User: What is the target, and where does the antibody sit on it?

Target sequence: MRHYKTLRYYETVFAVKPTLSEEEMKKKFEQVKEFIKQKGGEILYEEDWGMRQLAYPIQKFNNARYFLVQFKTENPQLPNELDFQLKIDEDVIRWLNFQIKESEVKKNAQ

Starting Fv: VH: QVQLVQSGAEVKKPGASVKVSCKAFGYTFDDYFIHWVRQAPGQGLEWVGWIALYSGGTNYAQKFQGRVTMTRDTSISTAYMELSRLRSDDTAVYYCARSAIIDWLVFIWGQGTMVTVSS VL: DIQMTQSPSSVSASVGDRVTIACRASESVNDNLNWYQQRPGKAPQLLIYAADNLHSGVPSRFSGSGSGTDFTLTINSLQPEDFATYYCQQLYGTPYTFGGGTKLEIK

Predicted structure:
């Protein structure tokens, strides 16, 4: 009996400190996407939500830059590795990683 | 003004399933999470999981993996939590709570739904 | 999972007293900690968010402090309406665990 690796779909949302420059923020997003690829993920959708005012301060910041990425992977450890990477990043003030269904992958917004 | 209204109290036998609803009023079904939190009689608060309303993506506490299913119906602004293979120690008030995807910290709570599991 | 430990589990106090409730996390949660008040038969209500920020409409006799692993809720000059159960919650990582609660009772 053959067993195939299970393909799973995930979404990651993370918030970056407002003190980074536009160039530094875009570099941060590229670093996160590259980390996902290096760990066996394939990026399916990405979105830069821009600077968002928070309803309440986080770490004394009143706003933050939000990014969304959706990816698929056969590596069952990728979500945990990504969670740890975002947790230790001093520029990331909030993040969430969660599994989604393939039907929930957004179309590329362009 | 934002309001979450939950379905009424339920009495179930061990082994059954229960499905609790949480209907949102006063806002559009946007980029929000619905959390489910339970409280057994005389006990503290226990986080069950959340559902992302825009996508249907879910995150469950390990204790509930395999027994809980969270869904939503965006056309009627309603989230659901279903708990299967009920045991007497699942007797609790089940709360839904909303948080914005942009700011995870602020919960707006529903009124709670009492679920009683007895033989 | 991040474990949240509250102390004391109960406290008996009089109107006008100062009360301090502690919450400790098993690992750093930075300032991602909320405090809630819960009256019998009611849903929890937010008092303090992000460790030390007073929620709109909450009386100034409530205050929060701390970061990392050790947090404190302080109620100065207790009022009759403050007798309730208080919970902390970390929102740093899922599962978003709560402390065991502190019941504040009238003496």
């Amino acid at each position: 009996m053959r067993h195939y690796k299970t393909l799973r779909y995930y979404e990651t949302v993370f918030a970056v400190k407002p003190t980074l420059s536009e160039e530094e923020m875009k570099k941060k997003f590229e670093q996160v996407k590259e980390f996902i690829k290096q760990k066996g993920g394939e990026i399916l959708y990405e979105e830069d939500w821009g600077m968002r005012q928070l309803a309440y301060p986080i770490q004394k910041f009143n706003n933050a830059r939000y990014f969304l990425v959706q990816f698929k992977t056969e590596n069952p450890q990728l979500p945990n590795e990504l969670d740890f990477q975002l947790k230790i990043d001093e520029d990331v003030i909030r993040w969430l990683n969660f599994q989604i269904k393939e039907s929930e992958v957004k179309k590329n917004a362009q | 003004q934002v309001q979450l209204v939950q379905s009424g109290a339920e009495v179930k036998k061990p082994g059954a399933s229960v499905k609790v609803s949480c209907k949102a009023f006063g806002y559009t079904f946007d980029d929000y999470f619905i959390h489910w939190v339970r409280q057994a009689p005389g006990q503290g608060l226990e986080w069950v999981g959340w559902i992302a309303l825009y996508s249907g993506g879910t995150n469950y506490a390990q204790k509930f993996q395999g027994r809980v299913t969270m869904t939503r119906d965006t056309s009627i602004s309603t989230a659901y939590m279903e708990l299967s293979r009920l045991r007497s120690d699942d007797t609790a008030v089940y709360y839904c709570a909303r948080s914005a995807i942009i700011d995870w910290l602020v919960f707006i709570w529903g009124q709670g739904t009492m679920v009683t599991v007895s033989s | 999972d991040i474990q949240m430990t509250q102390s004391p589990s109960s406290v008996s106090a009089s109107v006008g007293d100062r009360v301090t409730i502690a919450c400790r996390a098993s690992e750093s949660v930075n300032d991602n900690l909320n405090w809630y008040q819960q009256r019998p038969g009611k849903a929890p209500q937010l008092l303090i968010y992000a460790a030390d920020n007073l929620h709109s409409g909450v009386p100034s006799r409530f205050s929060g402090s701390g970061s990392g692993t050790d947090f404190t809720l302080t109620i100065n000059s207790l009022q009759p309406e403050d007798f309730a159960t208080y919970y902390c919650q970390q929102l740093y990582g899922t599962p978003y665990t709560f402390g065991g609660g502190t019941k504040l009772e009238i003496k």

Expert: The target is small ribosomal subunit protein bS6 from Aquifex aeolicus. The site spans its strands, including Trp49, Tyr66, Arg94, Leu96 and Phe98, and a loop carrying Tyr56. Numbering is sequential along each chain, without an antibody scheme. All structures and effects on binding here are model predictions, not measurements.

User: What does light-chain p.Asn32Tyr do?

Expert: This variant is superior by the score and becomes the template, the design on which further swaps are made. In CDR-L1, the asparagine hydrogen-bonds to target Arg94, whereas tyrosine bonds to the backbone of target Ile93. Heavy-chain Asp103 also gains a hydrogen bond to the backbone of target Ala55. Tyrosine's longer reach may seat the antibody better.

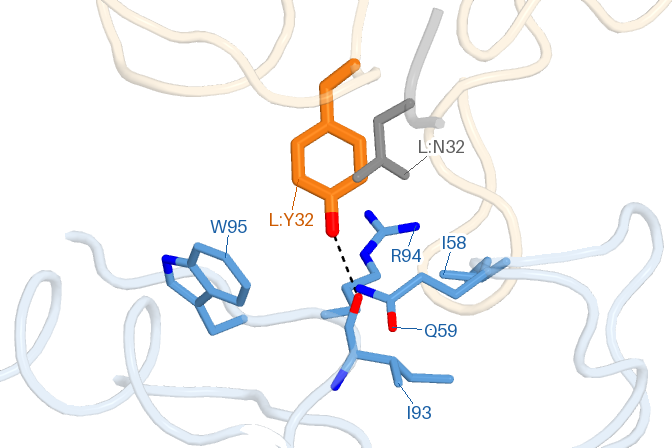
Light-chain p.Asn32Tyr, with the old side chain gray, the new one orange, and target residues including Ile93 and Arg94 blue. The close-ups each come from a single predicted structure, whose polar contacts are dashed; the text counts only contacts that most of the models share.

User: And heavy-chain p.Ile101Trp?

Expert: It is predicted to be very damaging. The CDR-H3 isoleucine rests against target Val13 and Trp49, while the tryptophan variant cannot be placed reliably. The double ring is probably too large for this hydrophobic patch.

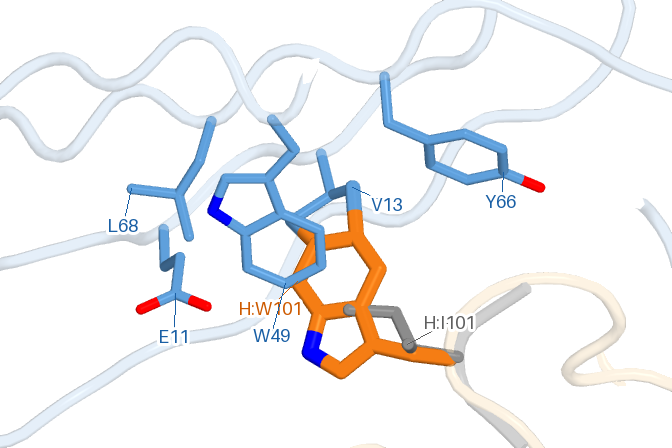
Heavy-chain p.Ile101Trp beside target Val13, Trp49 and Tyr66.

User: What about heavy-chain p.Ala100Gly?

Expert: The swap is predicted to be harmless, with no gain, so the template stays. Neither residue keeps a contact with the target. Elsewhere, contacts shift without net benefit: heavy-chain Tyr54, for example, trades target Glu11 for Lys106.

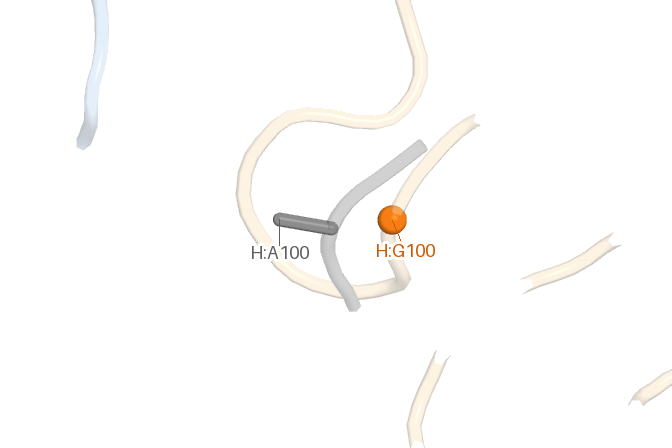
A close-up of heavy-chain p.Ala100Gly.

User: How does light-chain p.Tyr92Leu fare?

Expert: It is about level by the score and is not kept. Like tyrosine, leucine in this CDR-L3 position lies against target Lys87 and Trp95, suggesting that the ring is dispensable. Heavy-chain Ile102 loses target Arg52 and Tyr66, while heavy-chain Trp104 picks up target Ile58.

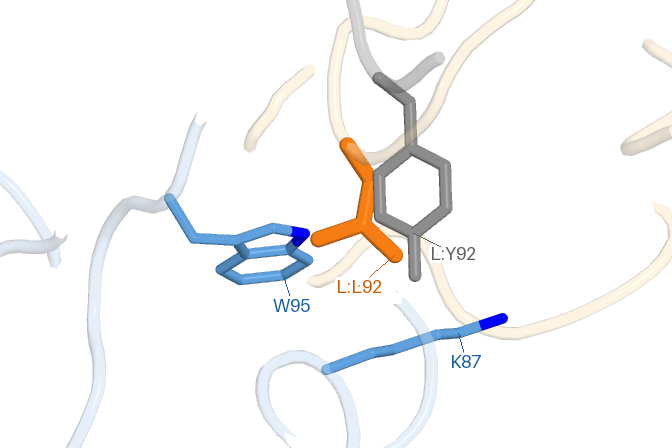
Light-chain p.Tyr92Leu with target Lys87 and Trp95.

User: What happens with heavy-chain p.Asp103Tyr?

Expert: This variant is far inferior by the score. The CDR-H3 aspartate fits against target Ala55 and Tyr56 and hydrogen-bonds to the backbone of the former. With tyrosine, no dependable binding arrangement emerges, perhaps because a bulky ring cannot fit so close to the loop.

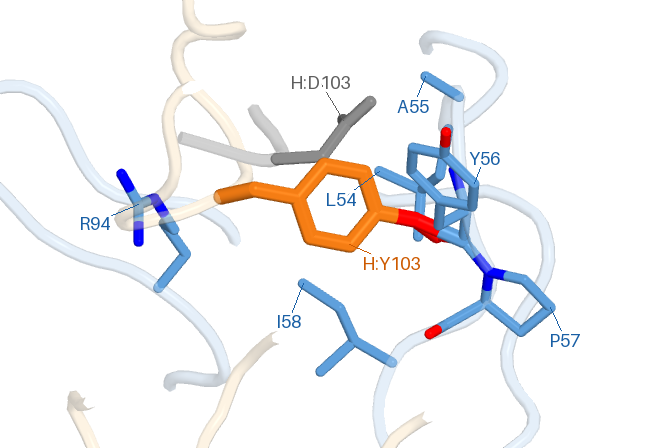
Heavy-chain p.Asp103Tyr near target Ala55 and Tyr56, with the old binder overlaid on the new pose.

User: And heavy-chain p.Ile101Val?

Expert: Valine is predicted to be tolerated, leaving the template unchanged. It keeps isoleucine's contacts with target Val13 and Trp49, so a smaller branched side chain appears sufficient. Among other shifts, light-chain Asp31 gains a salt bridge to target Arg94, and light-chain Tyr32 moves its hydrogen bond to that same arginine.

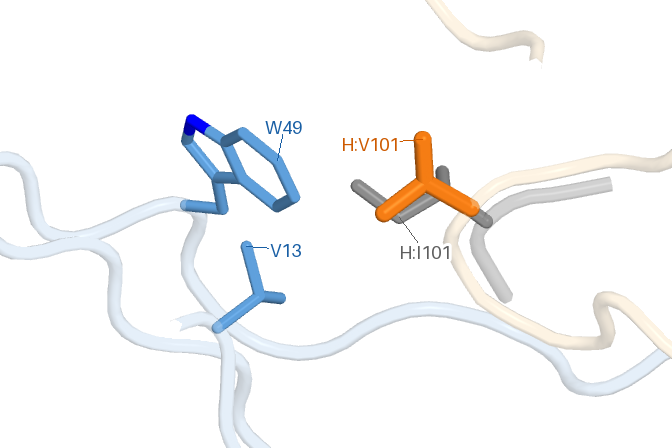
Heavy-chain p.Ile101Val with target Val13 and Trp49.

User: What does heavy-chain p.Trp104Tyr do?

Expert: It is predicted to be harmful. This CDR-H3 tryptophan lies against target Arg94, and its backbone hydrogen-bonds to target Tyr56. The tyrosine variant's placement is uncertain. A broad aromatic face suits arginine, and the smaller ring may cover it less well.

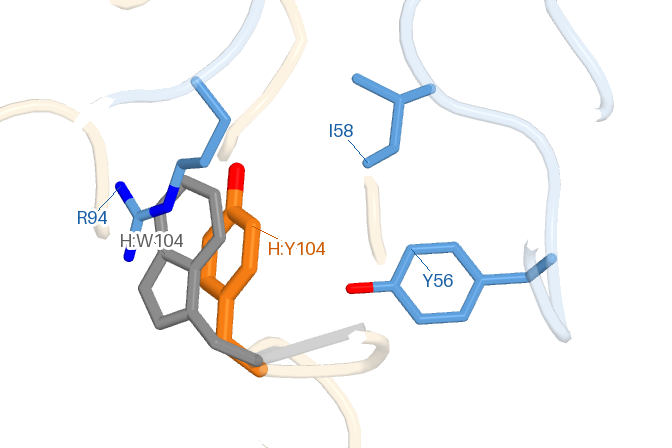
Heavy-chain p.Trp104Tyr among target Tyr56, Ile58 and Arg94.

User: How about heavy-chain p.Ala52Lys?

Expert: By the score, it is far inferior. The CDR-H2 alanine touches target Phe98, and lysine leaves the complex without a trustworthy pose. A long, charged side chain probably cannot fit this close nonpolar contact.

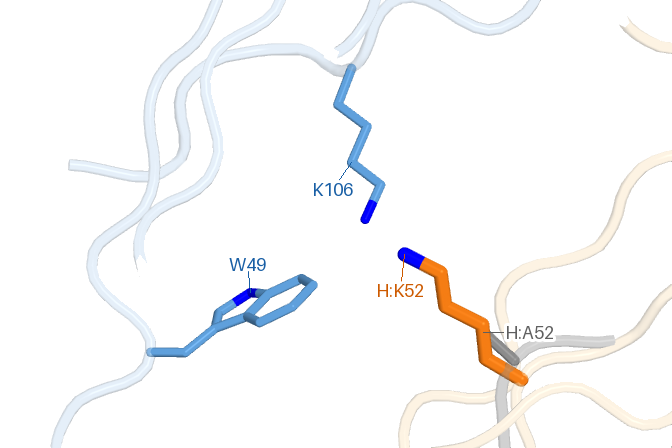
Heavy-chain p.Ala52Lys with target Trp49 and Lys106, the old binder superimposed on the new pose.

User: And light-chain p.Tyr96Ile?

Expert: This swap is predicted to be tolerated but is not adopted. The CDR-L3 tyrosine only grazes target Leu96, and isoleucine makes no lasting contact, so there may be little to lose. Nearby changes include heavy-chain Trp104 gaining target Trp95 and heavy-chain Trp50 losing target Phe98.

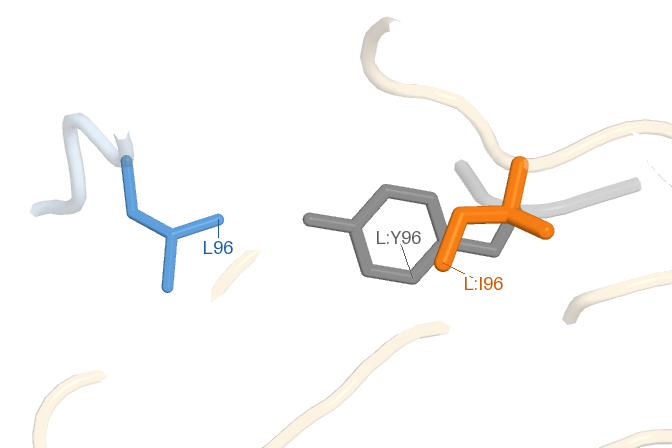
Light-chain p.Tyr96Ile beside target Leu96.

User: What comes of heavy-chain p.Trp104Gln?

Expert: Glutamine is predicted to be very harmful. Tryptophan's contacts with target Arg94 and Tyr56 give way to an unreliable pose. Since tyrosine costs less, a large aromatic surface seems to matter here.

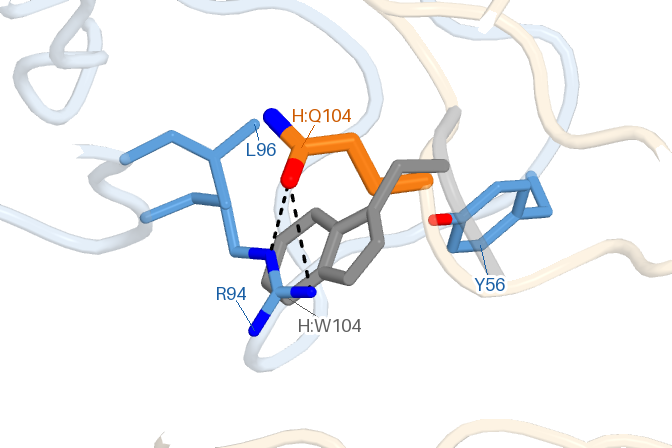
Heavy-chain p.Trp104Gln with target Tyr56, Arg94 and Leu96.

User: What about heavy-chain p.Ala100Asp?

Expert: It is predicted to be advantageous and joins light-chain Tyr32 in the template. Neither alanine nor aspartate at this CDR-H3 position touches the target consistently, so the contacts do not explain the gain.

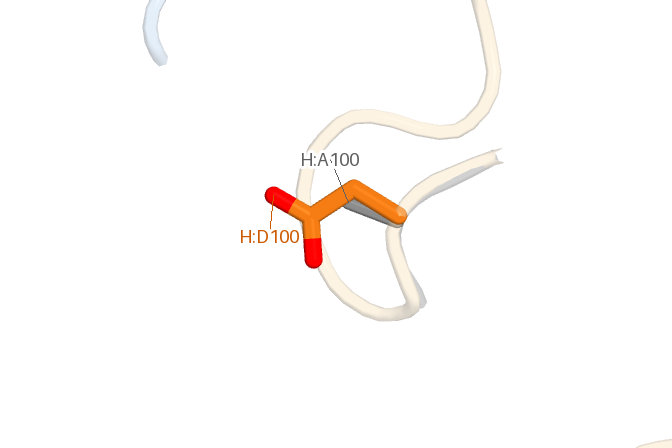
A close-up of heavy-chain p.Ala100Asp.

User: How does light-chain p.Ala50Gln fare?

Expert: The swap is predicted to be severely damaging. The CDR-L2 alanine has no stable target contact, yet with glutamine the antibody cannot be positioned with confidence. Crowding near the target's Tyr56 loop is possible, though the contacts do not establish it.

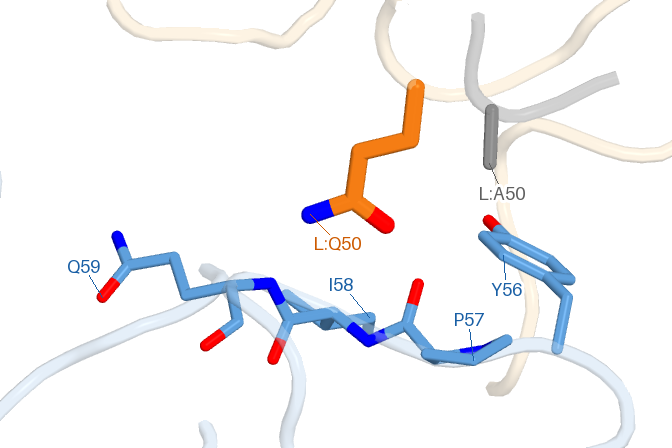
Light-chain p.Ala50Gln near target Tyr56, Pro57, Ile58 and Gln59.

User: And heavy-chain p.Asp103Val?

Expert: Valine is far inferior by the score. Aspartate nestles against target Leu54, Ala55 and Tyr56, still bonding to the loop's backbone, whereas valine yields no convincing pose. With tyrosine also costly, this spot seems to prefer a small polar or charged group.

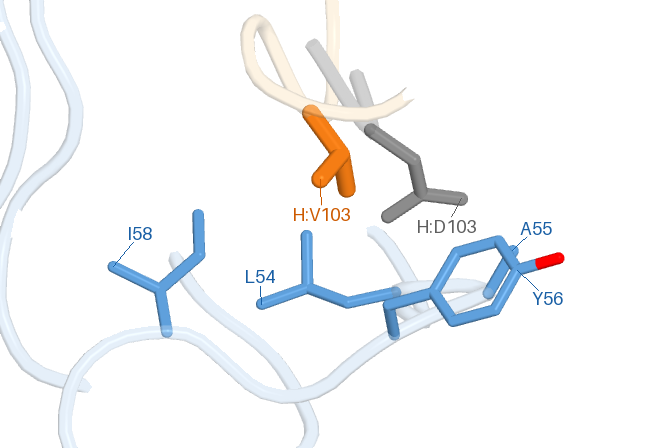
Heavy-chain p.Asp103Val beside target Leu54, Ala55 and Tyr56.

User: What does heavy-chain p.Ile102Leu do?

Expert: It is predicted to be helpful and enters the template. In CDR-H3, isoleucine touches target Arg52 and Tyr66, with a hydrogen bond from its backbone to the latter. Leucine keeps only the packing against target Tyr66, which heavy-chain Ile101 now also touches. Heavy-chain Asp103 loses its hydrogen bond to target Ala55, so that bond alone seems not to explain aspartate's value. Moving the side chain's branch point may let the loop settle better, but the contacts give no clear reason.

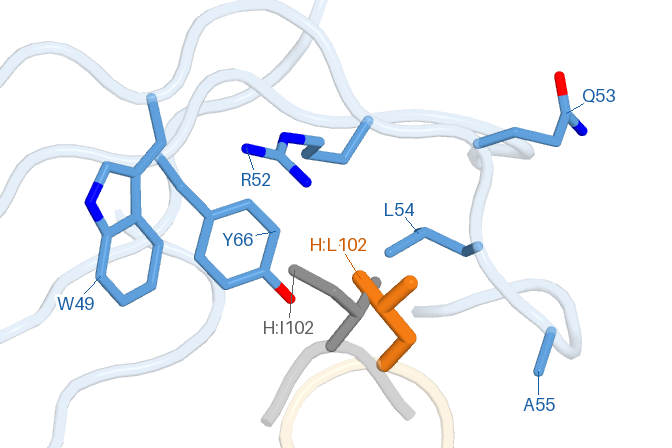
Heavy-chain p.Ile102Leu with target Trp49, Arg52 and Tyr66.

User: How about light-chain p.Tyr92Leu on this template?

Expert: Again it is predicted to be harmless, and it is not carried forward. Leucine retains target Trp95 but loses target Lys87, while heavy-chain Asp31 gains a contact with target Trp49. Nonpolar packing seems enough here.

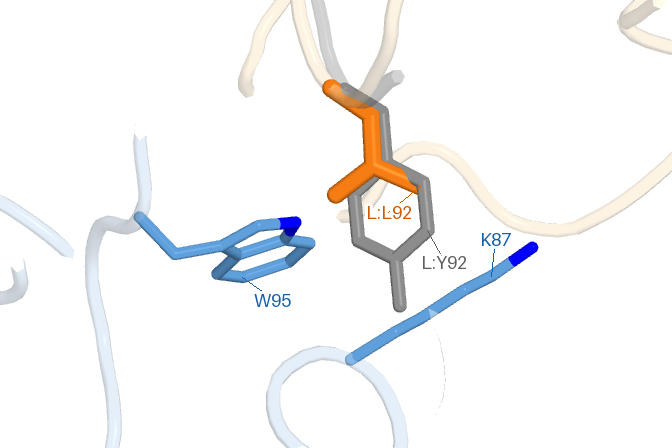
Light-chain p.Tyr92Leu next to target Lys87 and Trp95.

User: Which design comes out best?

Expert: It combines light-chain p.Asn32Tyr with heavy-chain p.Ala100Asp/p.Ile102Leu. It is far superior to the start by the score, and its interface is predicted with moderate confidence.

Final sequence: VH: QVQLVQSGAEVKKPGASVKVSCKAFGYTFDDYFIHWVRQAPGQGLEWVGWIALYSGGTNYAQKFQGRVTMTRDTSISTAYMELSRLRSDDTAVYYCARSDILDWLVFIWGQGTMVTVSS VL: DIQMTQSPSSVSASVGDRVTIACRASESVNDYLNWYQQRPGKAPQLLIYAADNLHSGVPSRFSGSGSGTDFTLTINSLQPEDFATYYCQQLYGTPYTFGGGTKLEIK

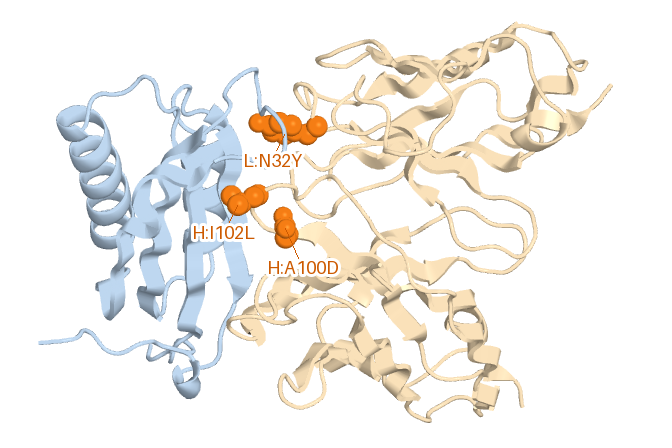
The final complex, with the target pale blue, the binder pale orange and the changed side chains as orange spheres.

User: What does this target want from a binder?

Expert: The predictions favor hydrophobic cover for the strands. Heavy-chain Phe33, Trp50 and Ala52 cover the patch of target Leu96 and Phe98. Isoleucine or valine at heavy-chain 101 fits target Val13 and Trp49, leucine at 102 meets target Tyr66, and tryptophan at 104 lies on target Arg94.

Around the target's Tyr56 loop, they favor heavy-chain Asp103, a small light-chain Ala50, and light-chain Tyr32, which also reaches the backbone of target Ile93. Aspartate is preferred at heavy-chain 100 for no visible reason, while light-chain 92 accepts leucine and light-chain 96 accepts isoleucine.

They disfavor long side chains at heavy-chain 52 and light-chain 50, great bulk at heavy-chain 101, hydrophobic replacements for heavy-chain Asp103, and smaller substitutes for heavy-chain Trp104.